The target was a DUF4926 domain-containing protein from Gammaproteobacteria: MCLGCFKSLREYDVVKVITEVKEQPKIEIGDIGTILLIFNNGEAFEVENILNNGDTKWQSTLTRKQIKWVKASE

The starting binder was an antibody Fv: VH: QVQLQESGPGLVKPSETLSLTCSISGVTSSRALRSWIRQSPGKGLEWIGYIFNSRYTNYNPSLKSRLTISVDTSKNQFSLKITSVTAADTAVYYCASSKGGRHKYFAYWGQGTPVTVSS VL: EIVLTQSPATLSVSPGGRASLSCRASQSVRGFLSWYQQKPGQAPRLVIYGASRLATDISPRFSGSRSGTDFNLTISRMQSGDFAVYFCQQHFSSPLTFGQGTKLEIK

Predicted structure:
């Protein structure tokens, strides 16, 4: 079975963008983000990508299909 | 650069509704959490709630049944209503905002407005 | 609800000295703890977030650390503007909660 395929994502989980996000060119495939809020019955995720200097590169609402779980945040 | 300012009556009668408005100036993220926090004399700080995207609210359970937080995007304002107030609601009320959605901490604060619940 | 317990209630430090303030969480908040400074008649001001990250425009004399559920705020080379009340706040789970404060006063 695919471990992680059945797990619900949680607030503060780290995710990776795996699809193109149209109309939001700052969001690049491969970008790492942290889930801040979950809504729409677990189908919508407010995600923030933070640059190495601590500034926000972008923050946007993404769908489950646009992201892949990486790890729980520490 | 970012400034928040509370406004509203400083005196509210018991059983009535406390109503405050926070005006925001300067450049802030449209994705920030707009929050209310209060501070009682001698009791410290208590988080009241936040609103995200003008729609999604999260309220302190101790106050949830009496709370409404709402946004007026055309005026860049958000508001707090607490119904059926008692002396326990006497506090300095702060509006606050996160810097984006990062980690639900409060990067920007208003100066605070004292509210007294008294006959 | 996660209770944050700060100690000591009051800490006296000479100017130029070093202060260490403690905050203990009643359960894990991971690294999601922030610190605020509040001077009389003013709103709280964010100094540390994410346990150890320095907020914008805050002197690097301020530092934060974590050991499990125990968190510390350290202020080196105390200046007159550093004497204030300090609050910790967990931003891990709802409801968001604050510690009761530590008053840092001139010795």
């Amino acid at each position: 079975m695919c471990l992680g395929c059945f797990k619900s994502l949680r607030e503060y989980d780290v995710v990776k963008v795996i699809t193109e996000v149209k109309e939001q060119p700052k969001i690049e495939i491969g970008d790492i983000g942290t889930i801040l809020l979950i809504f729409n019955n677990g189908e919508a995720f407010e995600v923030e990508n933070i640059l190495n200097n601590g500034d926000t590169k972008w923050q946007s609402t993404l769908t489950r299909k646009q992201i892949k779980w990486v790890k729980a945040s520490e | 650069q970012v400034q928040l300012q509370e406004s509203g009556p400083g005196l509210v009668k018991p059983s009535e509704t406390l109503s405050l408005t926070c005006s925001i100036s300067g450049v802030t993220s449209s994705r920030a959490l707009r929050s209310w926090i209060r501070q009682s004399p001698g009791k410290g700080l208590e988080w009241i709630g936040y609103i995200f995207n003008s729609r999604y609210t999260n309220y302190n359970p101790s106050l949830k049944s009496r709370l409404t937080i709402s946004v007026d995007t055309s005026k860049n304002q958000f508001s707090l209503k607490i119904t059926s107030v008692t002396a326990a609601d006497t506090a300095v009320y702060y509006c606050a905002s996160s810097k984006g959605g990062r980690h639900k901490y409060f990067a920007y604060w208003g100066q605070g407005t004292p509210v007294t619940v008294s006959s | 609800e996660i209770v944050l317990t700060q100690s000591p209630a009051t800490l006296s430090v000479s100017p130029g000295g070093r202060a260490s303030l403690s905050c203990r969480a009643s359960q894990s908040v991971r690294g999601f703890l922030s610190w605020y400074q509040q001077k009389p008649g003013q709103a709280p001001r964010l100094v540390i977030y994410g346990a150890s990250r320095l907020a914008t425009d805050i002197s690097p004399r301020f530092s934060g650390s974590r050991s499990g559920t125990d968190f510390n705020l350290t202020i080196s080379r105390m200046q007159s503007g550093d004497f204030a009340v300090y609050f910790c706040q967990q931003h891990f789970s709802s409801p968001l909660t604050f510690g009761q404060g530590t008053k840092l006063e001139i010795k």

The site centred on the target's strands, where hydrophobic Tyr12, Leu36, Leu37 and Phe39 were accompanied by polar Glu46, Glu48 and Gln59. Loops supplied Glu11, Ser73 and Glu74. All three heavy CDR loops took part, along with light CDR-L1 and CDR-L3. Antibody residues are labelled heavy or light and numbered sequentially along each chain; unlabelled residues belong to the target.

All structures and effects described here came from computation, not from experiment. Each trial edited the baseline, meaning the best design up to that point.

Trial 1 made heavy His103→Met in CDR-H3, and predicted affinity was higher. Both side chains only grazed Tyr12 and Leu36, so the contacts did not explain the gain, although flexible, nonpolar methionine may suit those hydrophobic neighbours. The edit entered the baseline.

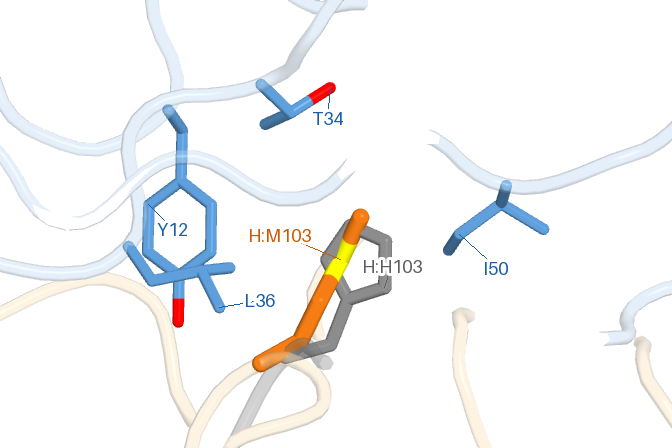
Heavy His103→Met near Tyr12, Leu36 and Ile50, with the old side chain in gray, the new one in orange and target residues in blue. Dashes in these pictures mark polar contacts in a single prediction; the text follows the consensus of the predictions, so the two can differ.

Trial 2 paired heavy Arg102→Tyr with heavy Lys104→Arg, and the variant was predicted to bind far worse. Heavy Arg102 had hydrogen-bonded to the Gly54 backbone, while heavy Lys104 had formed a salt bridge with Glu11 and a hydrogen bond to the Leu36 backbone. The variant could not be placed reliably on the target, and either CDR-H3 edit might have been responsible. Neither was kept.

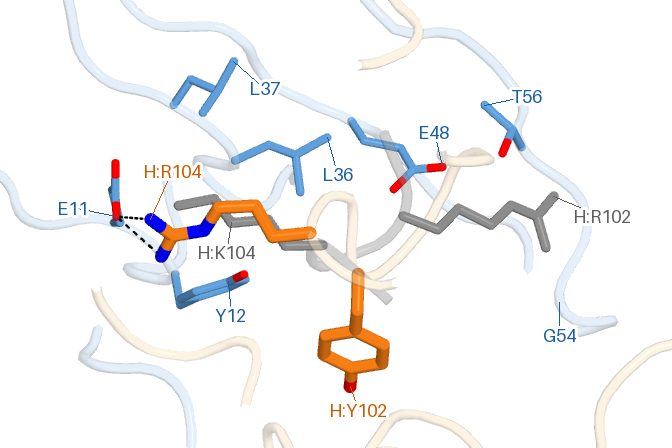
Heavy Arg102→Tyr and Lys104→Arg with Glu11, Leu36, Glu48 and Gly54.

Trial 3 tested heavy Arg31→Phe in CDR-H1. Predicted affinity was much lower. The arginine had made a salt bridge with Glu46 and hydrogen bonds to Gln59 and Thr61, whereas the variant had no dependable bound structure. A phenyl ring offers neither charge nor hydrogen-bond donors, a loss this baseline apparently could not absorb. The edit was dropped.

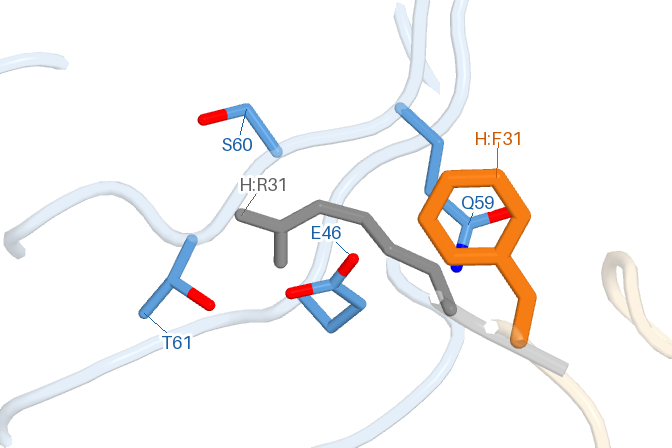
Heavy Arg31→Phe beside Glu46, Gln59, Ser60 and Thr61.

Trial 4 combined heavy Phe52→Leu and light Arg30→Tyr, giving far worse predicted binding. Heavy Phe52 had rested against Leu37, Phe39 and Glu46. Light Arg30 had touched Glu74 and hydrogen-bonded to the Ser73 backbone, despite the like charge of nearby Arg10. The new binding mode was uncertain. Less hydrophobic coverage or a lost charge could have been the cause, and both edits were discarded.

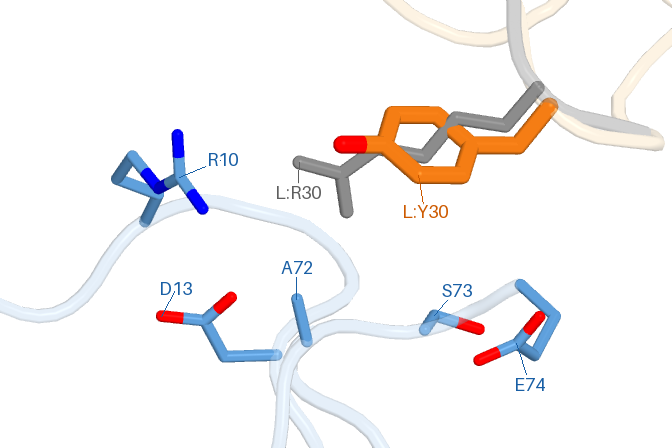
Light Arg30→Tyr near Arg10, Ser73 and Glu74, with the variant laid onto the earlier design's pose.

In trial 5, heavy Lys104→Arg came with light Phe32→Leu, and predicted affinity fell sharply. The lysine had engaged Glu11 and the Leu36 backbone, and the CDR-L1 phenylalanine had lain against Tyr12 and Ser73. No trustworthy complex emerged. Leucine lacks a flat aromatic face, but the edit shared with trial 2 was also a suspect. The baseline stood.

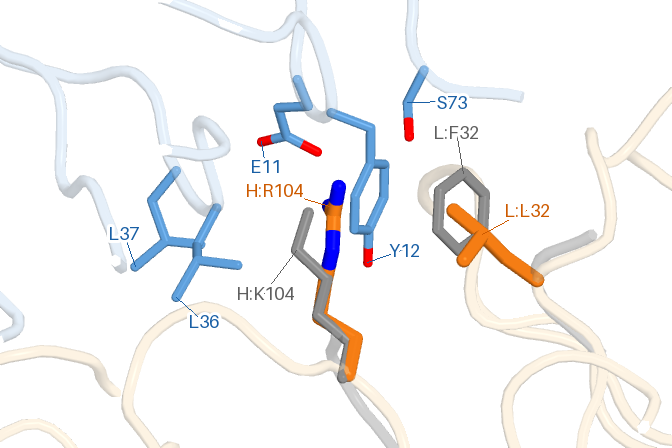
Heavy Lys104→Arg and light Phe32→Leu near Glu11, Tyr12 and Leu36, superposed on the earlier design's pose.

Trial 6 introduced heavy Arg31→Phe, Tyr56→Trp and Gly101→Thr, and this design was predicted to bind better. Heavy Phe31 gave up the arginine's polar bonds and simply leaned on Gln59. In CDR-H2, the larger heavy Trp56 retained the Phe39 contact and reached Asn40. Where glycine had scarcely met the target, heavy Thr101 nestled against Leu36 and Leu37 and hydrogen-bonded to Gln59, as suits a small side chain with both a methyl and a hydroxyl. Heavy Arg102 (through its backbone) and heavy Lys104 also gained hydrogen bonds to Tyr12.

Set beside trial 3, this suggested that one or both partner edits compensated for losing the arginine. All three were carried forward.

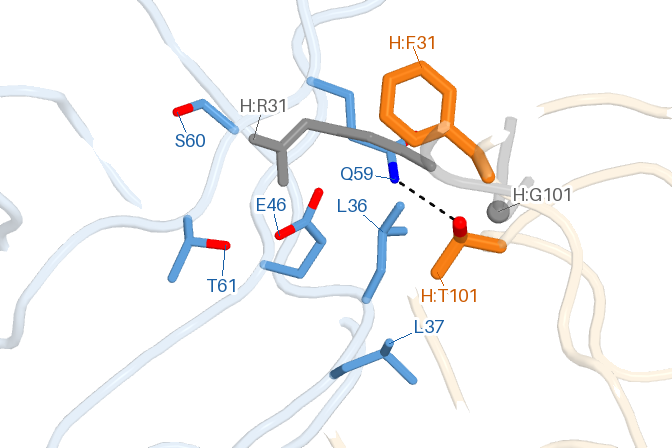
Heavy Arg31→Phe and Gly101→Thr with Leu36, Leu37, Glu46 and Gln59.

Trial 7 made heavy Phe31→Trp, Leu33→His and Thr101→Asp. Predicted affinity was far lower. The old residues had met Gln59, brushed Leu37 and bridged the leucine pair to Gln59, respectively; the new ones could not be confidently located. A carboxylate beside leucines would probably be costly, though the larger ring or the polar histidine may have contributed. None was retained.

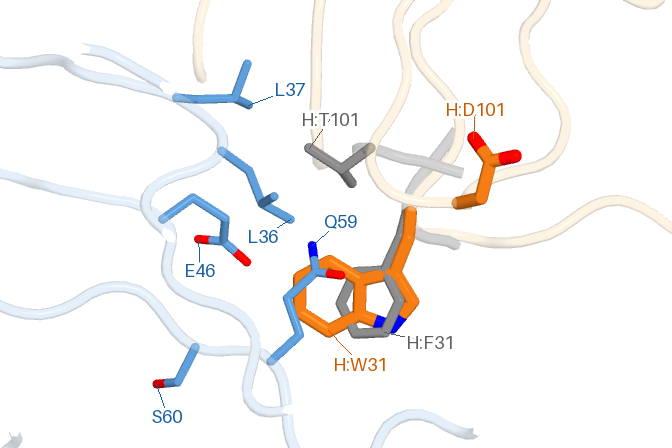
Heavy Thr101→Asp and Phe31→Trp near Leu36, Leu37 and Gln59, overlaid on the earlier design's pose.

Trial 8 changed only heavy Thr101→His, and the result was predicted to bind much worse. Threonine's fit against Leu36, Leu37 and Gln59 gave way to an unresolved binding mode. Since glycine and threonine had both been accommodated, the imidazole ring was probably too bulky or too polar for this spot. Threonine stayed.

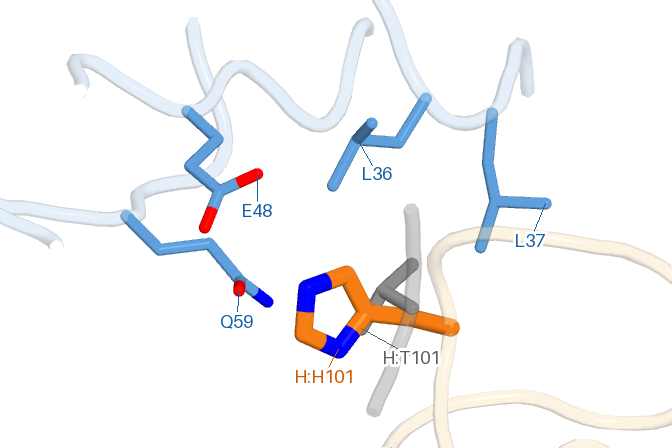
Heavy Thr101→His among Leu36, Leu37, Glu48 and Gln59.

Trial 9 joined light Arg30→Lys with light Phe32→Met, and predicted affinity was lower. The lysine still touched Glu74 but lost arginine's contact and backbone hydrogen bond with Ser73. Methionine still met Tyr12, though perhaps less snugly than a ring. This trial could not separate the two effects, and the pair was set aside.

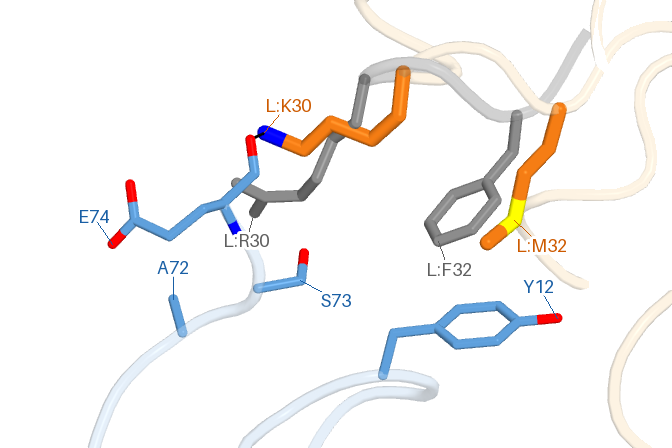
Light Arg30→Lys and Phe32→Met beside Tyr12, Ser73 and Glu74.

With heavy Arg102→Pro and Lys104→Arg, trial 10 was predicted to bind far worse. In this baseline, heavy Arg102 formed a salt bridge with Glu48, lay along Leu36 and Ile50, and bonded to Tyr12 through its backbone. Heavy Lys104 held Glu11, Tyr12, Leu36 and Leu37. The variant's placement was unreliable. Proline removes a charge and constrains the backbone, but the accompanying edit obscured its effect. Both were rejected.

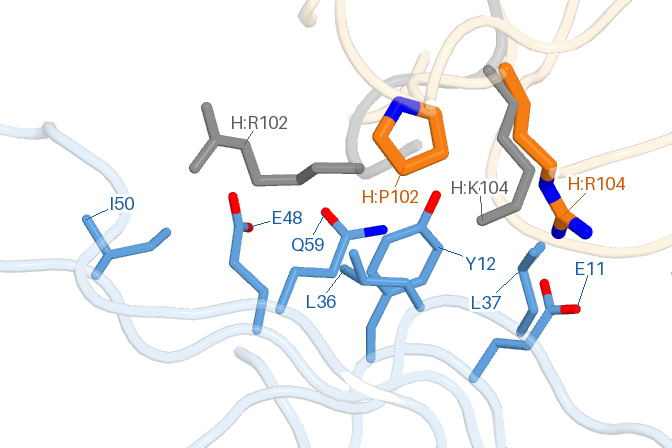
Heavy Arg102→Pro and Lys104→Arg near Glu11, Tyr12, Leu36 and Glu48, laid onto the earlier design's pose.

Trial 11 tested heavy Lys104→Arg alone. Predicted affinity was again much lower, with no credible bound arrangement. Lysine's compact ammonium group had reached Glu11, Tyr12 and the Leu36 backbone together, and arginine's broad, flat guanidinium presumably could not match that geometry despite its equal charge. Lysine remained. This edit might have accounted for trials 2, 5 and 10, leaving its partners there unjudged.

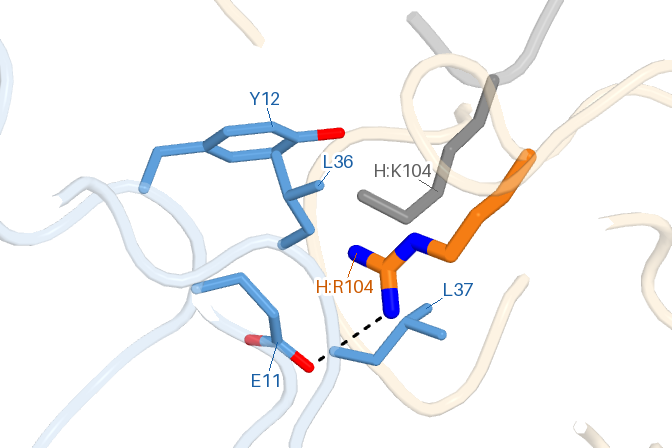
Heavy Lys104→Arg with Glu11, Tyr12, Leu36 and Leu37.

Trial 12 brought together heavy Phe31→Ile, light His91→Arg and light Phe92→Leu, with far worse predicted binding. Heavy Phe31 had touched Gln59, while in CDR-L3 light His91 had made a backbone hydrogen bond to Tyr12 and light Phe92 had pressed against it. The variant's position was undetermined. Disturbing the surroundings of Tyr12 was a plausible cause, but no edit was isolated, and none was adopted.

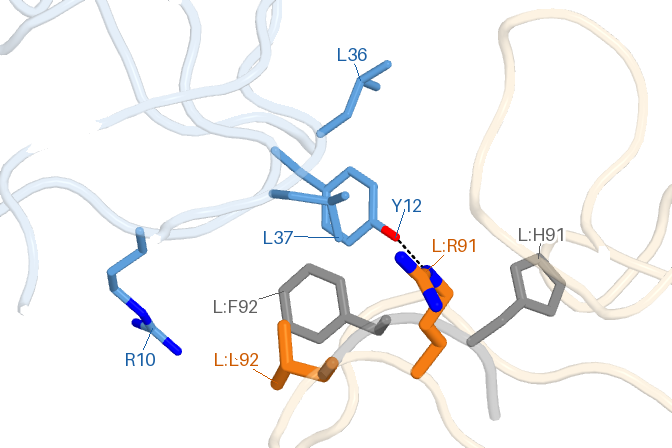
Light Phe92→Leu and His91→Arg near Arg10, Tyr12, Leu36 and Leu37.

Trial 13 made heavy Ser98→Thr and light Arg30→Lys, and predicted affinity was higher. Neither residue at heavy 98 touched the target consistently, and the lysine again kept Glu74 while losing Ser73, so the contacts left the gain unexplained. The result did suggest that the Ser73 bond was dispensable and that light Phe32→Met was the likelier liability in trial 9. Both edits joined the baseline.

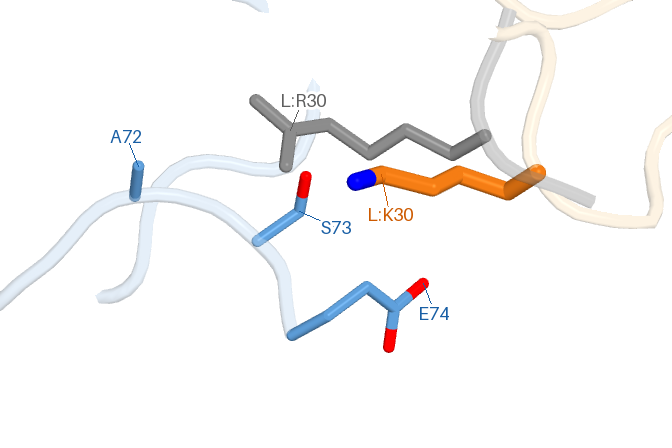
Light Arg30→Lys beside Ala72, Ser73 and Glu74.

Trial 14 tried heavy Tyr50→Gln in CDR-H2, which was predicted to bind better. Tyrosine had sat against Leu37, and glutamine hardly reached it. Elsewhere, however, heavy Trp56 gained contact with Thr61, heavy Asn58 hydrogen-bonded to the Ile38 backbone, and light Ser94 hydrogen-bonded to Glu11. Removing the ring may have let the neighbouring loops settle closer. The edit was kept.

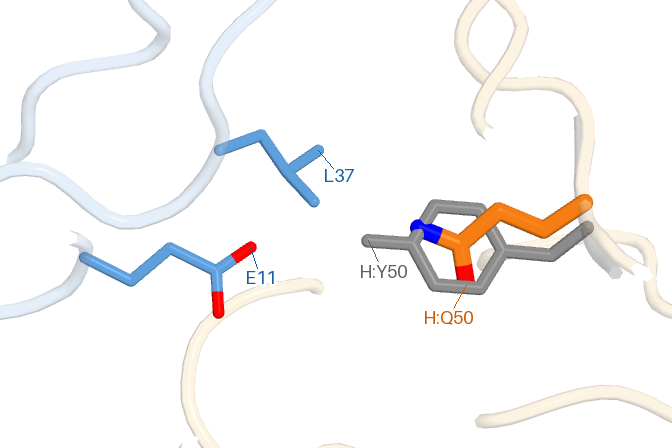
Heavy Tyr50→Gln with Glu11 and Leu37.

In trial 15, heavy Leu33→Val and Gln50→Met made predicted affinity much lower. Heavy Leu33 now rested on Leu37, which heavy Gln50 only skimmed, and the variant yielded no convincing complex. Valine may have been too short, or methionine may have upset the fit gained with glutamine. The baseline was unchanged.

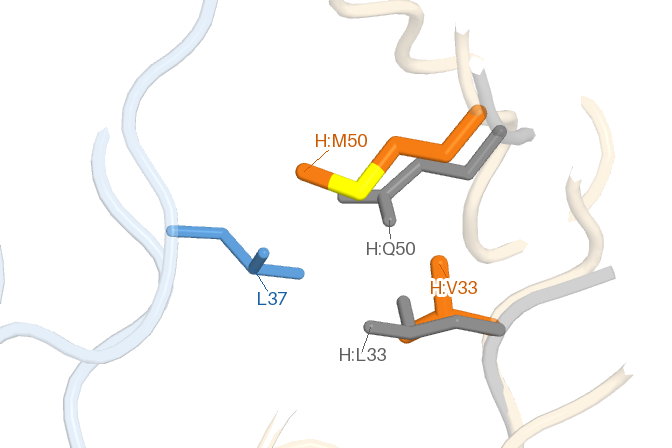
Heavy Gln50→Met and Leu33→Val around Leu37.

The best design overall came from trial 14: VH: QVQLQESGPGLVKPSETLSLTCSISGVTSSFALRSWIRQSPGKGLEWIGQIFNSRWTNYNPSLKSRLTISVDTSKNQFSLKITSVTAADTAVYYCASTKGTRMKYFAYWGQGTPVTVSS VL: EIVLTQSPATLSVSPGGRASLSCRASQSVKGFLSWYQQKPGQAPRLVIYGASRLATDISPRFSGSRSGTDFNLTISRMQSGDFAVYFCQQHFSSPLTFGQGTKLEIK

It carried heavy Arg31→Phe, Tyr50→Gln, Tyr56→Trp, Ser98→Thr, Gly101→Thr and His103→Met, plus light Arg30→Lys. Its interface was modelled with confidence, and it was predicted to bind far better than the starting antibody.

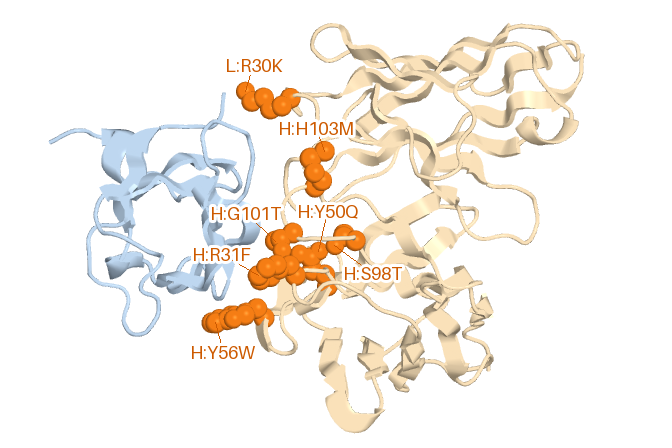
The final complex, with the target in pale blue, the binder in pale orange and side chains that differ from the start as orange spheres.

For this target, the predictions favor hydrophobic coverage of Leu36, Leu37 and Phe39, ringed by precisely placed polar groups. The clearest preferences are in CDR-H3: lysine at heavy 104 for Glu11 and the Leu36 backbone, and a compact threonine at heavy 101 between the leucines and Gln59. Glutamine is favored over tyrosine at heavy 50, and methionine over histidine at heavy 103.

With support only from contacts and combined edits, the predictions also favor leucine at heavy 33, aromatics at heavy 52 and 56 over Phe39, and aromatics at light 32 and 92 around Tyr12. Positive side chains suit heavy 102 near Glu48 and light 30 near Glu74. The changes to avoid are arginine at heavy 104, histidine and probably aspartate at heavy 101, and phenylalanine at heavy 31 without compensating contacts elsewhere.